Designing a minibinder against a GIY-YIG domain-containing protein

The target is a GIY-YIG domain-containing protein.

Target sequence: MNESLLNLDEAARRLGVDTKSLRSYLRKHRPKGAVQKPPQPGGLWHVSDSLLFQLEIAGAPELKIVLRAIDESVLASLDWSPWLPFEQAAATAPVAPGVYMVRRTDQPDAAPIYIGAAGERSGKGLRGRLKIYSSGKGATSGFGKHAFDDALKDPQWLRQLAEEAEAGTPSTIQTVARRAIDRLDLEVRWVTCIHRKAALLIEDALIKQHHATVWNVVGVPQQSAD

Starting binder sequence: MRRLSSEGFTQEQMLRIARLFYEAYRKDNEDVNVIPYRKGDGLKVLIISADGKVALTVEIPPDGSIPNESEAKRLEELSESLKEEILEILQ

Co-folded model of the target and the binder:
């Protein structure tokens, strides 16, 4: 066994369960492959790859049914919107909880690069979430941070910003964050959910399905996306 | 709406039906998650209890009837109550 260990938050995200539920399960059942560091009460839980795989396939009594019930077939059959350009999605998405996926326009058959969820917070659901990013206000977290990190790896984009500053017309952080998203020419699609909790469950299942490609897991590539 | 079929459920109908199942099962369980998804012109409703002990799928044909079977505990008793409400949503 003794493969690499994942921390509790990452393991919970990969399994599609909330961290509190996984912690309680590990504490109660102490399955093989669950490790506390330090090895004492209160230690931080970690999950081996073998245990993670076992839970993904066979599940645990308290967790099993959720993971099996939301498989690729269910996810494909959700009432997905069409893929829309990012700006149009931000203007059109409903004021409702749900999940959204982001892809590059030039790669319509490629896996999505980001998956996110929105609830009914003051941000007005899916529309509010997407408008935060289209307005440039989300540069420090979530999708907005990843888009900004990607832009910072593009030497030509950086040279353009430097030239603007030298010319006396520097951009603000909000404008630059918006431009970082715009440079990628992205498309979005969404599915509306009955509440935030369902959206989070679907989000986690999608991240698991696309774990090899989404920025949520692998981060932004070292080279620019151009 | 993604599906514009003259015979399918609208997105609003799907969400309203899912909400009915959510309220019905939440009363008898500590918490549930309900996820509607399409099957042809019909609808499937996946109901998952928070404790993971109950997971069932209810298929709803395009005419709004609830199929007689499933394997859930008391689905048939509960579904009779819901059939009338589902038909109201479809009108």
């Amino acid at each position: 066994m003794n493969e690499s260990l994942l921390n509790l938050d990452e393991a919970a995200r990969r399994l599609g369960v909330d961290t509190k539920s996984l912690r309680s399960y590990l504490r109660k059942h102490r399955p093989k492959g669950a490790v506390q560091k330090p090895p004492q009460p209160g230690g931080l839980w970690h999950v081996s790859d073998s245990l993670l795989f076992q839970l993904e396939i066979a599940g645990a009594p308290e967790l099993k049914i959720v993971l099996r019930a939301i498989d690729e077939s269910v996810l494909a059959s959700l009432d997905w919107s069409p893929w829309l350009p990012f700006e149009q999605a931000a203007a059109t998405a409903p004021v409702a909880p749900g999940v959204y996926m982001v892809r590059r326009t030039d790669q319509p058959d490629a896996a999505p690069i980001y998956i996110g969820a929105a609830g009914e917070r003051s941000g007005k659901g899916l529309r509010g979430r997407l408008k935060i990013y289209s307005s440039g206000k989300g540069a420090t977290s979530g999708f907005g941070k990843h888009a900004f990190d990607d832009a910072l790896k593009d030497p030509q984009w950086l040279r353009q910003l430097a030239e603007e500053a030298e010319a006396g017309t520097p951009s603000t952080i909000q404008t630059v964050a918006r431009r970082a998203i715009d440079r990628l020419d992205l498309e979005v699609r969404w599915v509306t959910c009955i509440h935030r909790k369902a959206a989070l469950l679907i989000e986690d299942a999608l991240i698991k399905q696309h774990h090899a490609t989404v920025w949520n897991v692998v981060g932004v590539p070292q080279q620019s996306a151009d | 709406m993604r599906r514009l079929s003259s015979e399918g459920f609208t997105q609003e109908q799907m969400l309203r039906i899912a909400r009915l199942f959510y309220e019905a099962y939440r009363k008898d369980n500590e918490d549930v998650n309900v996820i509607p998804y399409r099957k042809g012109d019909g609808l499937k409703v996946l109901i998952i209890s928070a404790d993971g002990k109950v997971a069932l799928t209810v298929e709803i044909p395009p005419d709004g009837s609830i199929p007689n079977e499933s394997e859930a505990k008391r689905l048939e008793e509960l579904s009779e109550s819901l059939k009338e409400e589902i038909l109201e949503i479809l009108q």

All structures and binding outcomes described here are computed predictions, not measurements.

1. What happens when p.Tyr22Trp enlarges an aromatic ring in the binder's first helix, where tyrosine rests against the target's Ile194 and His195? Predicted binding is essentially unchanged, so the starting binder remains the parent sequence, the best design so far and the basis for the next. Tryptophan keeps both contacts and adds a hydrogen bond to His195 as the binder shifts position. An extra hydrogen bond need not bring a net gain.

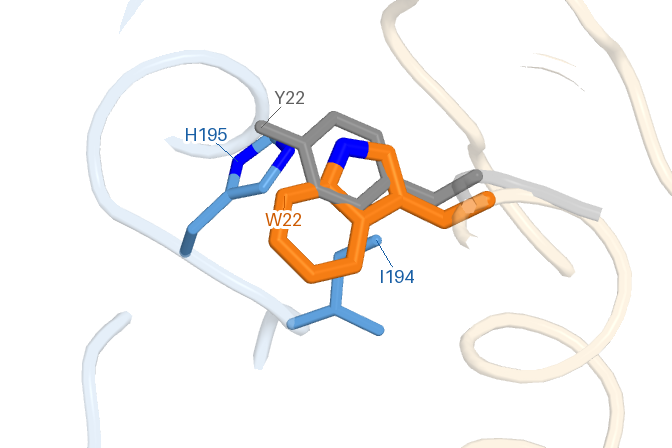
The p.Tyr22Trp substitution, with the old side chain in gray, the new one in orange, and target residues Ile194 and His195 in blue. Throughout, dashed lines are the polar contacts of just the one model drawn; the description keeps to bonds found in a majority of the models.

2. Does p.Arg2Ala matter, removing a positive charge from a binder loop position with no lasting target contact? The predicted effect is neutral, and the substitution is not kept. Alanine makes no lasting contact either, which probably explains the indifference. Elsewhere, the binder's Arg19 comes to lie against the target's Ile194, without evident benefit.

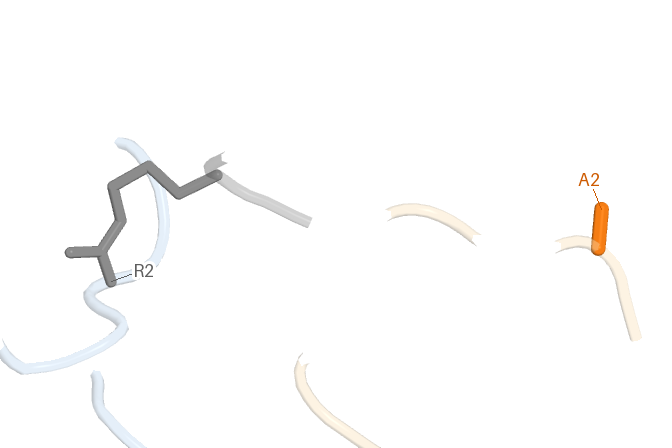
The p.Arg2Ala substitution, with the old binder overlaid on the new pose and no target residue near enough to draw.

3. Asn33, in the binder's first strand, lies against the target's Lys197 and Leu201. How does p.Asn33Phe fare there? This design is predicted to bind far more weakly, and no reliable bound arrangement emerges. A hydrophobic ring might seem a natural partner for leucine, but phenylalanine is much larger than asparagine and may not fit the available space.

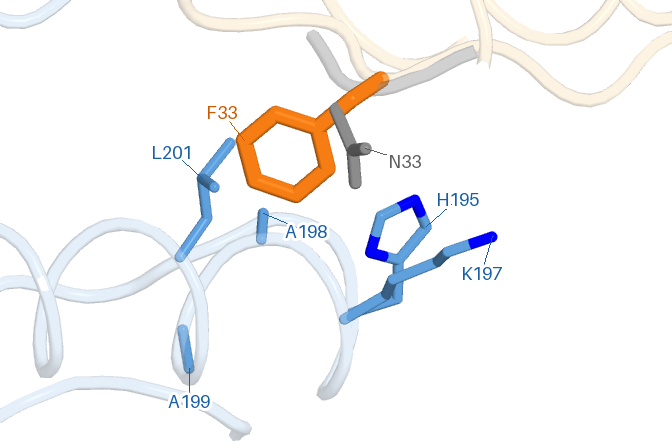
The p.Asn33Phe variant overlaid on the earlier pose, with target residues His195, Lys197, Ala198, Ala199 and Leu201.

4. What does p.Ile48Arg do in the binder's second strand, where isoleucine touches the target's Ile70? The predicted effect is strongly negative. The binder can no longer be placed with confidence, so the arginine's contacts are unknown. A likely reason is that a long, charged side chain gives up favorable interactions with water and gains little from a hydrophobic neighbor.

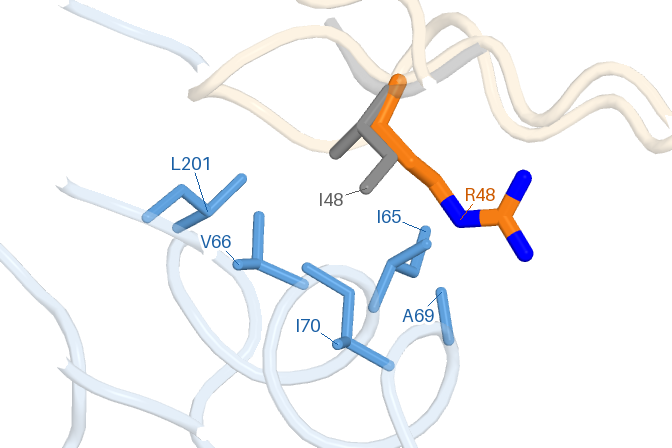
The p.Ile48Arg variant overlaid on the earlier pose, with target residues Ile65, Val66, Ala69, Ile70 and Leu201.

5. Val54, in the binder's third strand, has no consistent contact with the target. What follows from p.Val54Trp? The design is predicted to bind more tightly and becomes the parent sequence. Tryptophan also lacks a consistent target partner, so the contacts do not explain the gain. An effect on the binder's own fold is one possibility.

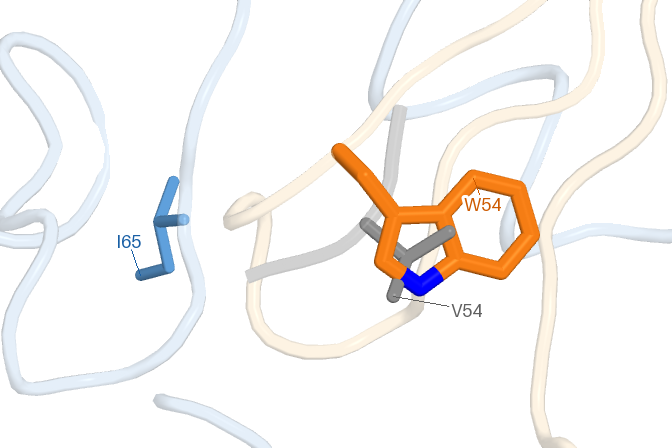
The p.Val54Trp substitution, shown with target residue Ile65.

6. How does the binder respond to p.Gln11Glu/p.Tyr22Arg/p.Leu46Ile/p.Asp51Glu? In its first helix, Gln11 hydrogen-bonds to target Asp79, and Tyr22 meets target Ile194 and His195. Its second-strand Leu46 touches target Ala69 and Ile70, while its loop residue Asp51 grazes target Pro61. Predicted binding is much weaker, with no dependable model of the complex. Glu11 might be repelled by Asp79, and Arg22 gives up an aromatic ring, but the loss cannot be assigned to any one substitution.

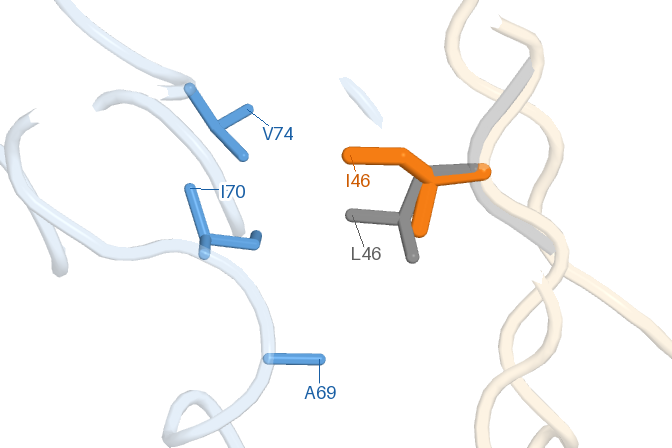
The p.Leu46Ile substitution overlaid on the earlier pose, with target residues Ala69, Ile70 and Val74.

7. Leu15, in the binder's first helix, sits against the target's Thr192 and Cys193. What comes of shortening it with p.Leu15Val? The predicted effect is large and negative. Valine only brushes target Thr192 and Ile194, suggesting that it lacks the reach for this surface. It also branches next to the backbone, which generally suits a helix less well than leucine's shape does.

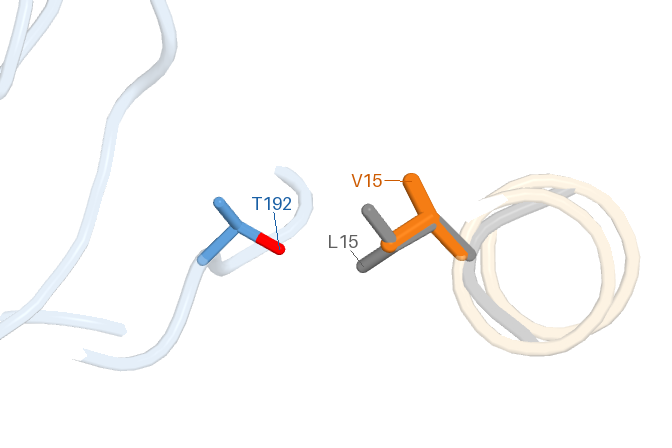
The p.Leu15Val substitution and target residue Thr192, with the old binder overlaid on the new pose.

8. What is the result of p.Asp31Glu/p.Ile35Tyr/p.Tyr37His/p.Ala50Gly? In the binder's first strand, Ile35 contacts target Ile70 and Ile202, and Tyr37 lies on target Val74, Ser77 and Leu78. In its loops, Asp31 lightly touches target Lys197 and Ala50 has no regular partner. The design is predicted to bind far more weakly, and its placement is uncertain. Tyr35 may crowd a hydrophobic site, and the smaller, more polar His37 may cover its patch poorly, although neither is tested alone.

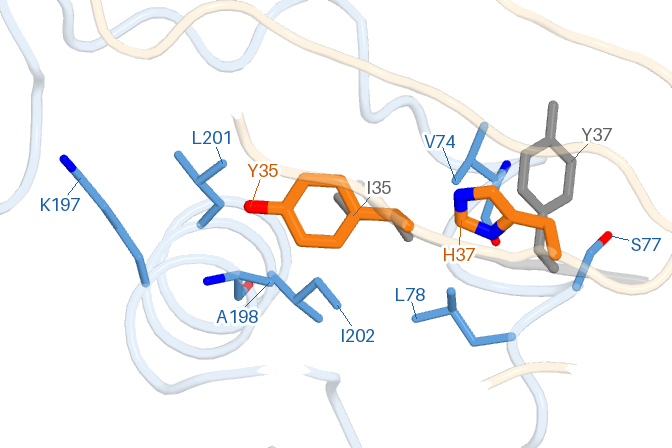
The p.Ile35Tyr/p.Tyr37His substitutions overlaid on the earlier pose, with target residues including Val74, Ser77, Leu78 and Ile202.

9. What if p.Leu15Gln puts a polar side chain where the binder's helical leucine meets target Thr192 and Cys193? Predicted binding is weaker, though the loss is smaller than with valine. The binder shifts, Gln15 hydrogen-bonds to the backbone of Thr192, and the binder's Gln11 also gains a hydrogen bond to that threonine. These bonds apparently do not repay the loss of leucine's hydrophobic contact, perhaps because polar groups already bond well to water.

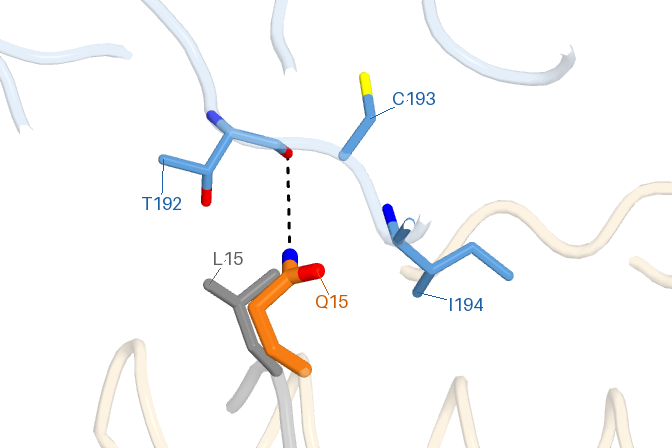
The p.Leu15Gln substitution, with target residues Thr192, Cys193 and Ile194.

10. In the current parent sequence, second-strand Ile48 touches both Ala69 and Ile70 of the target. Which way does p.Ile48Tyr move the prediction? The design is predicted to bind much more weakly. Tyrosine still contacts the same residues, so the contacts alone do not account for the drop. Its bulky ring or polar hydroxyl may be awkward on this nonpolar surface.

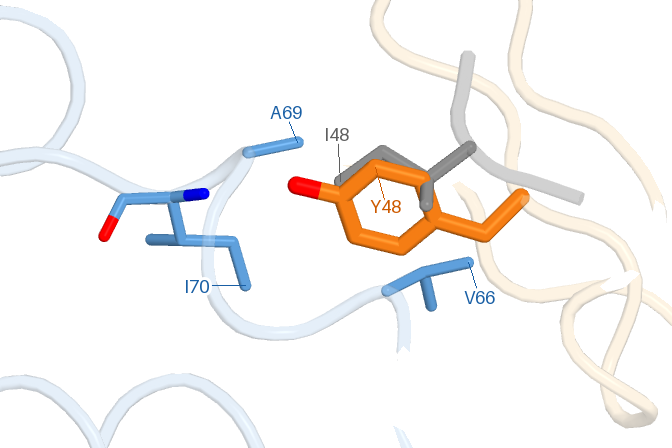
The p.Ile48Tyr substitution, with target residues Val66, Ala69 and Ile70.

11. And what of p.Ile48Leu, which changes the branching of the same binder side chain beside target Ala69 and Ile70? Predicted binding stays about level, and the parent sequence keeps isoleucine. Leucine holds the contact with Ile70, though not with Ala69. Set beside the arginine and tyrosine results, this suggests that the site suits a medium-sized aliphatic side chain and is less particular about its branching.

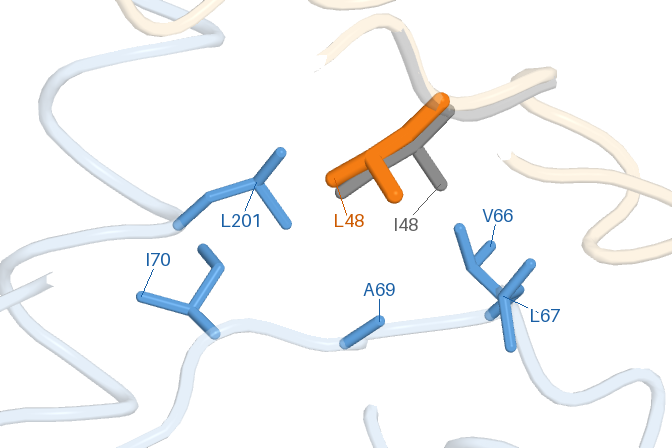
The p.Ile48Leu substitution, with target residues Val66, Leu67, Ala69, Ile70 and Leu201.

12. Met14, in the binder's first helix, leans on the target's Asp79. What is the effect of p.Met14Glu? It is predicted to be strongly negative, and no trustworthy bound position is found. Glutamate would bring a negative charge close to that of Asp79, so repulsion is a plausible cause, possibly compounded by the loss of methionine's nonpolar bulk.

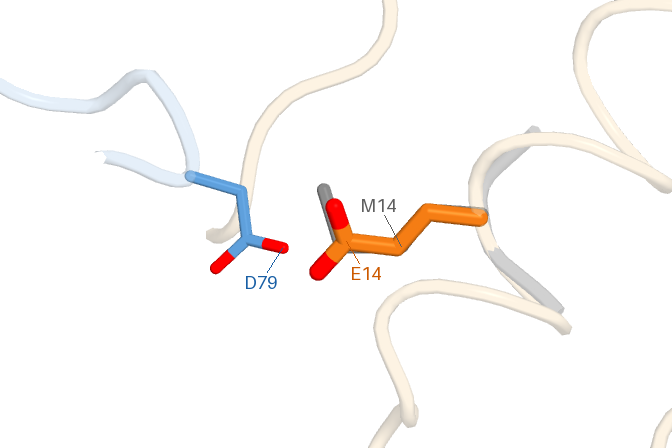
The p.Met14Glu variant overlaid on the earlier pose, with target residue Asp79.

13. Does p.Asp51Glu make a difference on its own, lengthening a binder loop residue that just reaches the target's Pro61? There is no appreciable change in predicted binding, and the parent sequence stands. Glutamate has no persistent target contact, so the touch on Pro61 seems dispensable. The large loss in design 6 therefore probably involves its other substitutions.

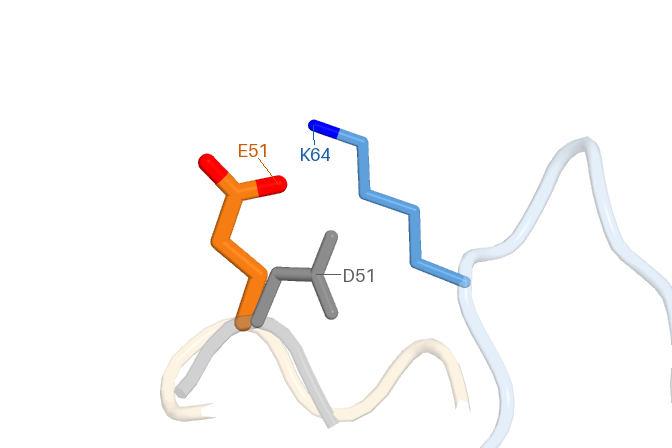
The p.Asp51Glu substitution and target residue Lys64, with the old binder overlaid on the new pose.

14. How does p.Met1Gly/p.Tyr22His/p.Asn33Ser/p.Gly52Ala compare with the parent sequence? The binder's helical Tyr22 rests on target Ile194 and His195, and its first-strand Asn33 on target Leu201. In its loops, Met1 has no stable contact and Gly52 skims target Val66. The predicted effect is positive, and this design becomes the parent sequence. His22 keeps tyrosine's partners, Ser33 lightly touches target His195, Lys197, Ala198 and Leu201, Ala52 grazes target Ala58, and Gly1 still has no partner. The binder also shifts: its Ala18 now meets target Ile194 and its Val34 makes a backbone hydrogen bond to target His195, while its Leu15 loses target Cys193. Smaller side chains at 22 and 33 may let it settle against this target loop, which would fit the loss seen with Phe33, but no single substitution can be credited.

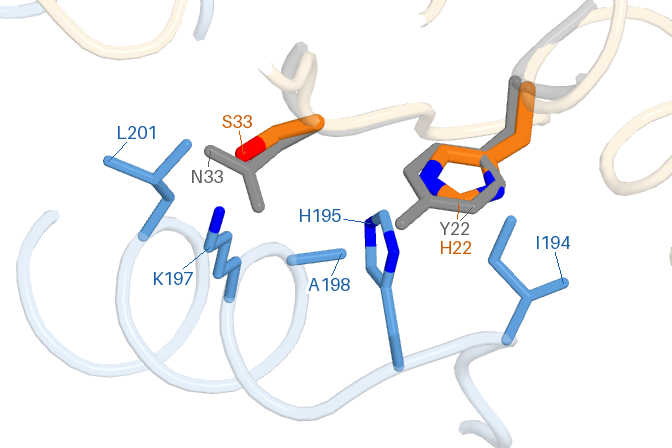
The p.Tyr22His/p.Asn33Ser substitutions and target residues Ile194, His195, Lys197, Ala198 and Leu201, with the old binder overlaid on the new pose.

15. Where does p.Val32Glu/p.Ile35Leu/p.Ala52Val/p.Glu71Leu lead? In the binder's first strand, Val32 brushes target His195 and Ile35 sits against target Ile70 and Ile202. In its loops, Ala52 just reaches target Ala58 and Glu71 has no lasting contact. The design is predicted to bind far more weakly, with no convincing complex to inspect. As in design 8, Ile35 is replaced, hinting that its shape matters, but the accompanying substitutions could be responsible in either case.

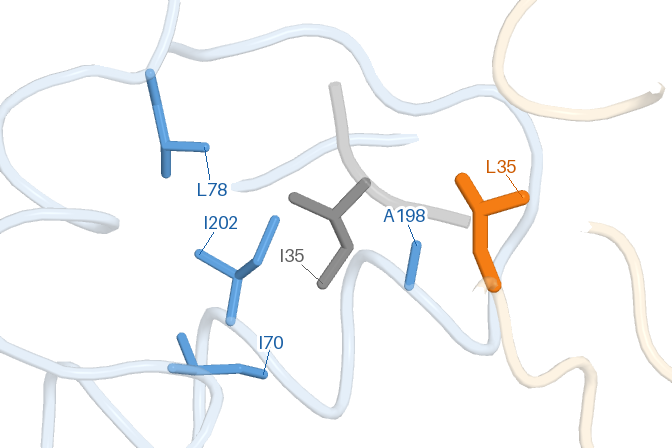
The p.Ile35Leu substitution overlaid on the earlier pose, with target residues Ile70, Leu78, Ala198 and Ile202.

16. What happens with p.Arg38Phe/p.Ala52Ser/p.Ala55His/p.Lys73Glu? The binder's first-strand Arg38 forms a salt bridge with target Asp79 and a backbone-to-backbone hydrogen bond with target Ser77. Its loop residue Ala52 grazes target Ala58, while Ala55 in its third strand and Lys73 in a loop have no regular partners. The predicted effect is sharply negative, leaving the binder's position unresolved. Phenylalanine could in principle keep the backbone bond but cannot form the salt bridge. That is a plausible cost, though it cannot be separated from the other changes.

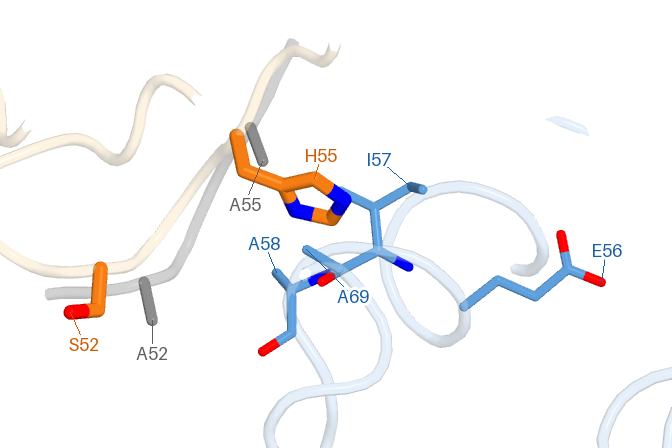
The p.Ala52Ser/p.Ala55His substitutions overlaid on the earlier pose, with target residues Glu56, Ile57, Ala58 and Ala69.

17. How does p.Arg19Met/p.Val32Tyr/p.Trp54Ile/p.Arg74Thr fare? The binder's helical Arg19 lies against target Ile194, and its first-strand Val32 skims target His195. Its third-strand Trp54 and loop residue Arg74 make no consistent target contact. Predicted binding is much weaker. Yet Met19 still meets Ile194, Tyr32 still skims His195, and Ile54 and Thr74 remain without partners, so the contacts offer no explanation. Losing the tryptophan that helps in design 5 may contribute, but this design does not isolate it.

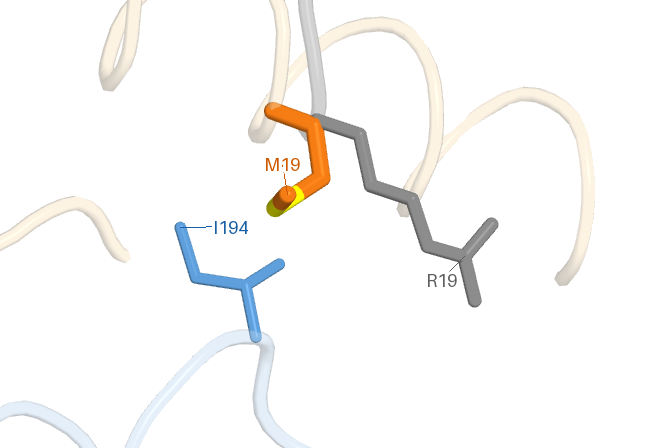
The p.Arg19Met substitution, with target residue Ile194.

The best design overall is design 14, which carries p.Met1Gly/p.Tyr22His/p.Asn33Ser/p.Gly52Ala/p.Val54Trp. It is predicted to bind far more tightly than the starting binder, and its interface is modelled with confidence.

Final binder sequence: GRRLSSEGFTQEQMLRIARLFHEAYRKDNEDVSVIPYRKGDGLKVLIISADAKWALTVEIPPDGSIPNESEAKRLEELSESLKEEILEILQ

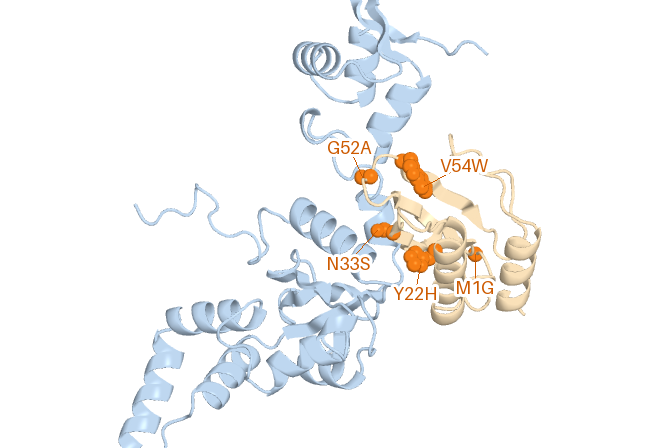
The whole final complex, with the target in pale blue, the binder in pale orange, and side chains that differ from the start as orange spheres.

What, then, does this target want from a binder? The predictions favor hydrophobic side chains of well-matched size. The clearest cases are leucine at binder position 15, against target Thr192 and Ile194, and isoleucine or leucine at 48, against target Ile70. The best design also keeps Ile35 against target Ile70 and Ile202, Tyr37 against target Val74, Ser77 and Leu78, and Leu46 against target Ala69, though these are only ever changed in combination.

Around target Asp79, the predictions favor neutral or positive partners: the binder's Gln11 for a hydrogen bond, Met14 for close contact and Arg38 for a salt bridge. Beside target Ile194 and His195, binder position 22 accepts several aromatic rings, supported in the best design by Ala18, Arg19 and the backbone of Val34. A small polar residue appears to suit binder position 33, and tryptophan is favored over valine at 54 for reasons the contacts do not reveal.

The predictions argue against valine or glutamine at binder position 15, phenylalanine at 33, arginine or tyrosine at 48, and negative charge facing target Asp79. They also give no reason to trade a well-fitted hydrophobic contact for extra hydrogen bonds.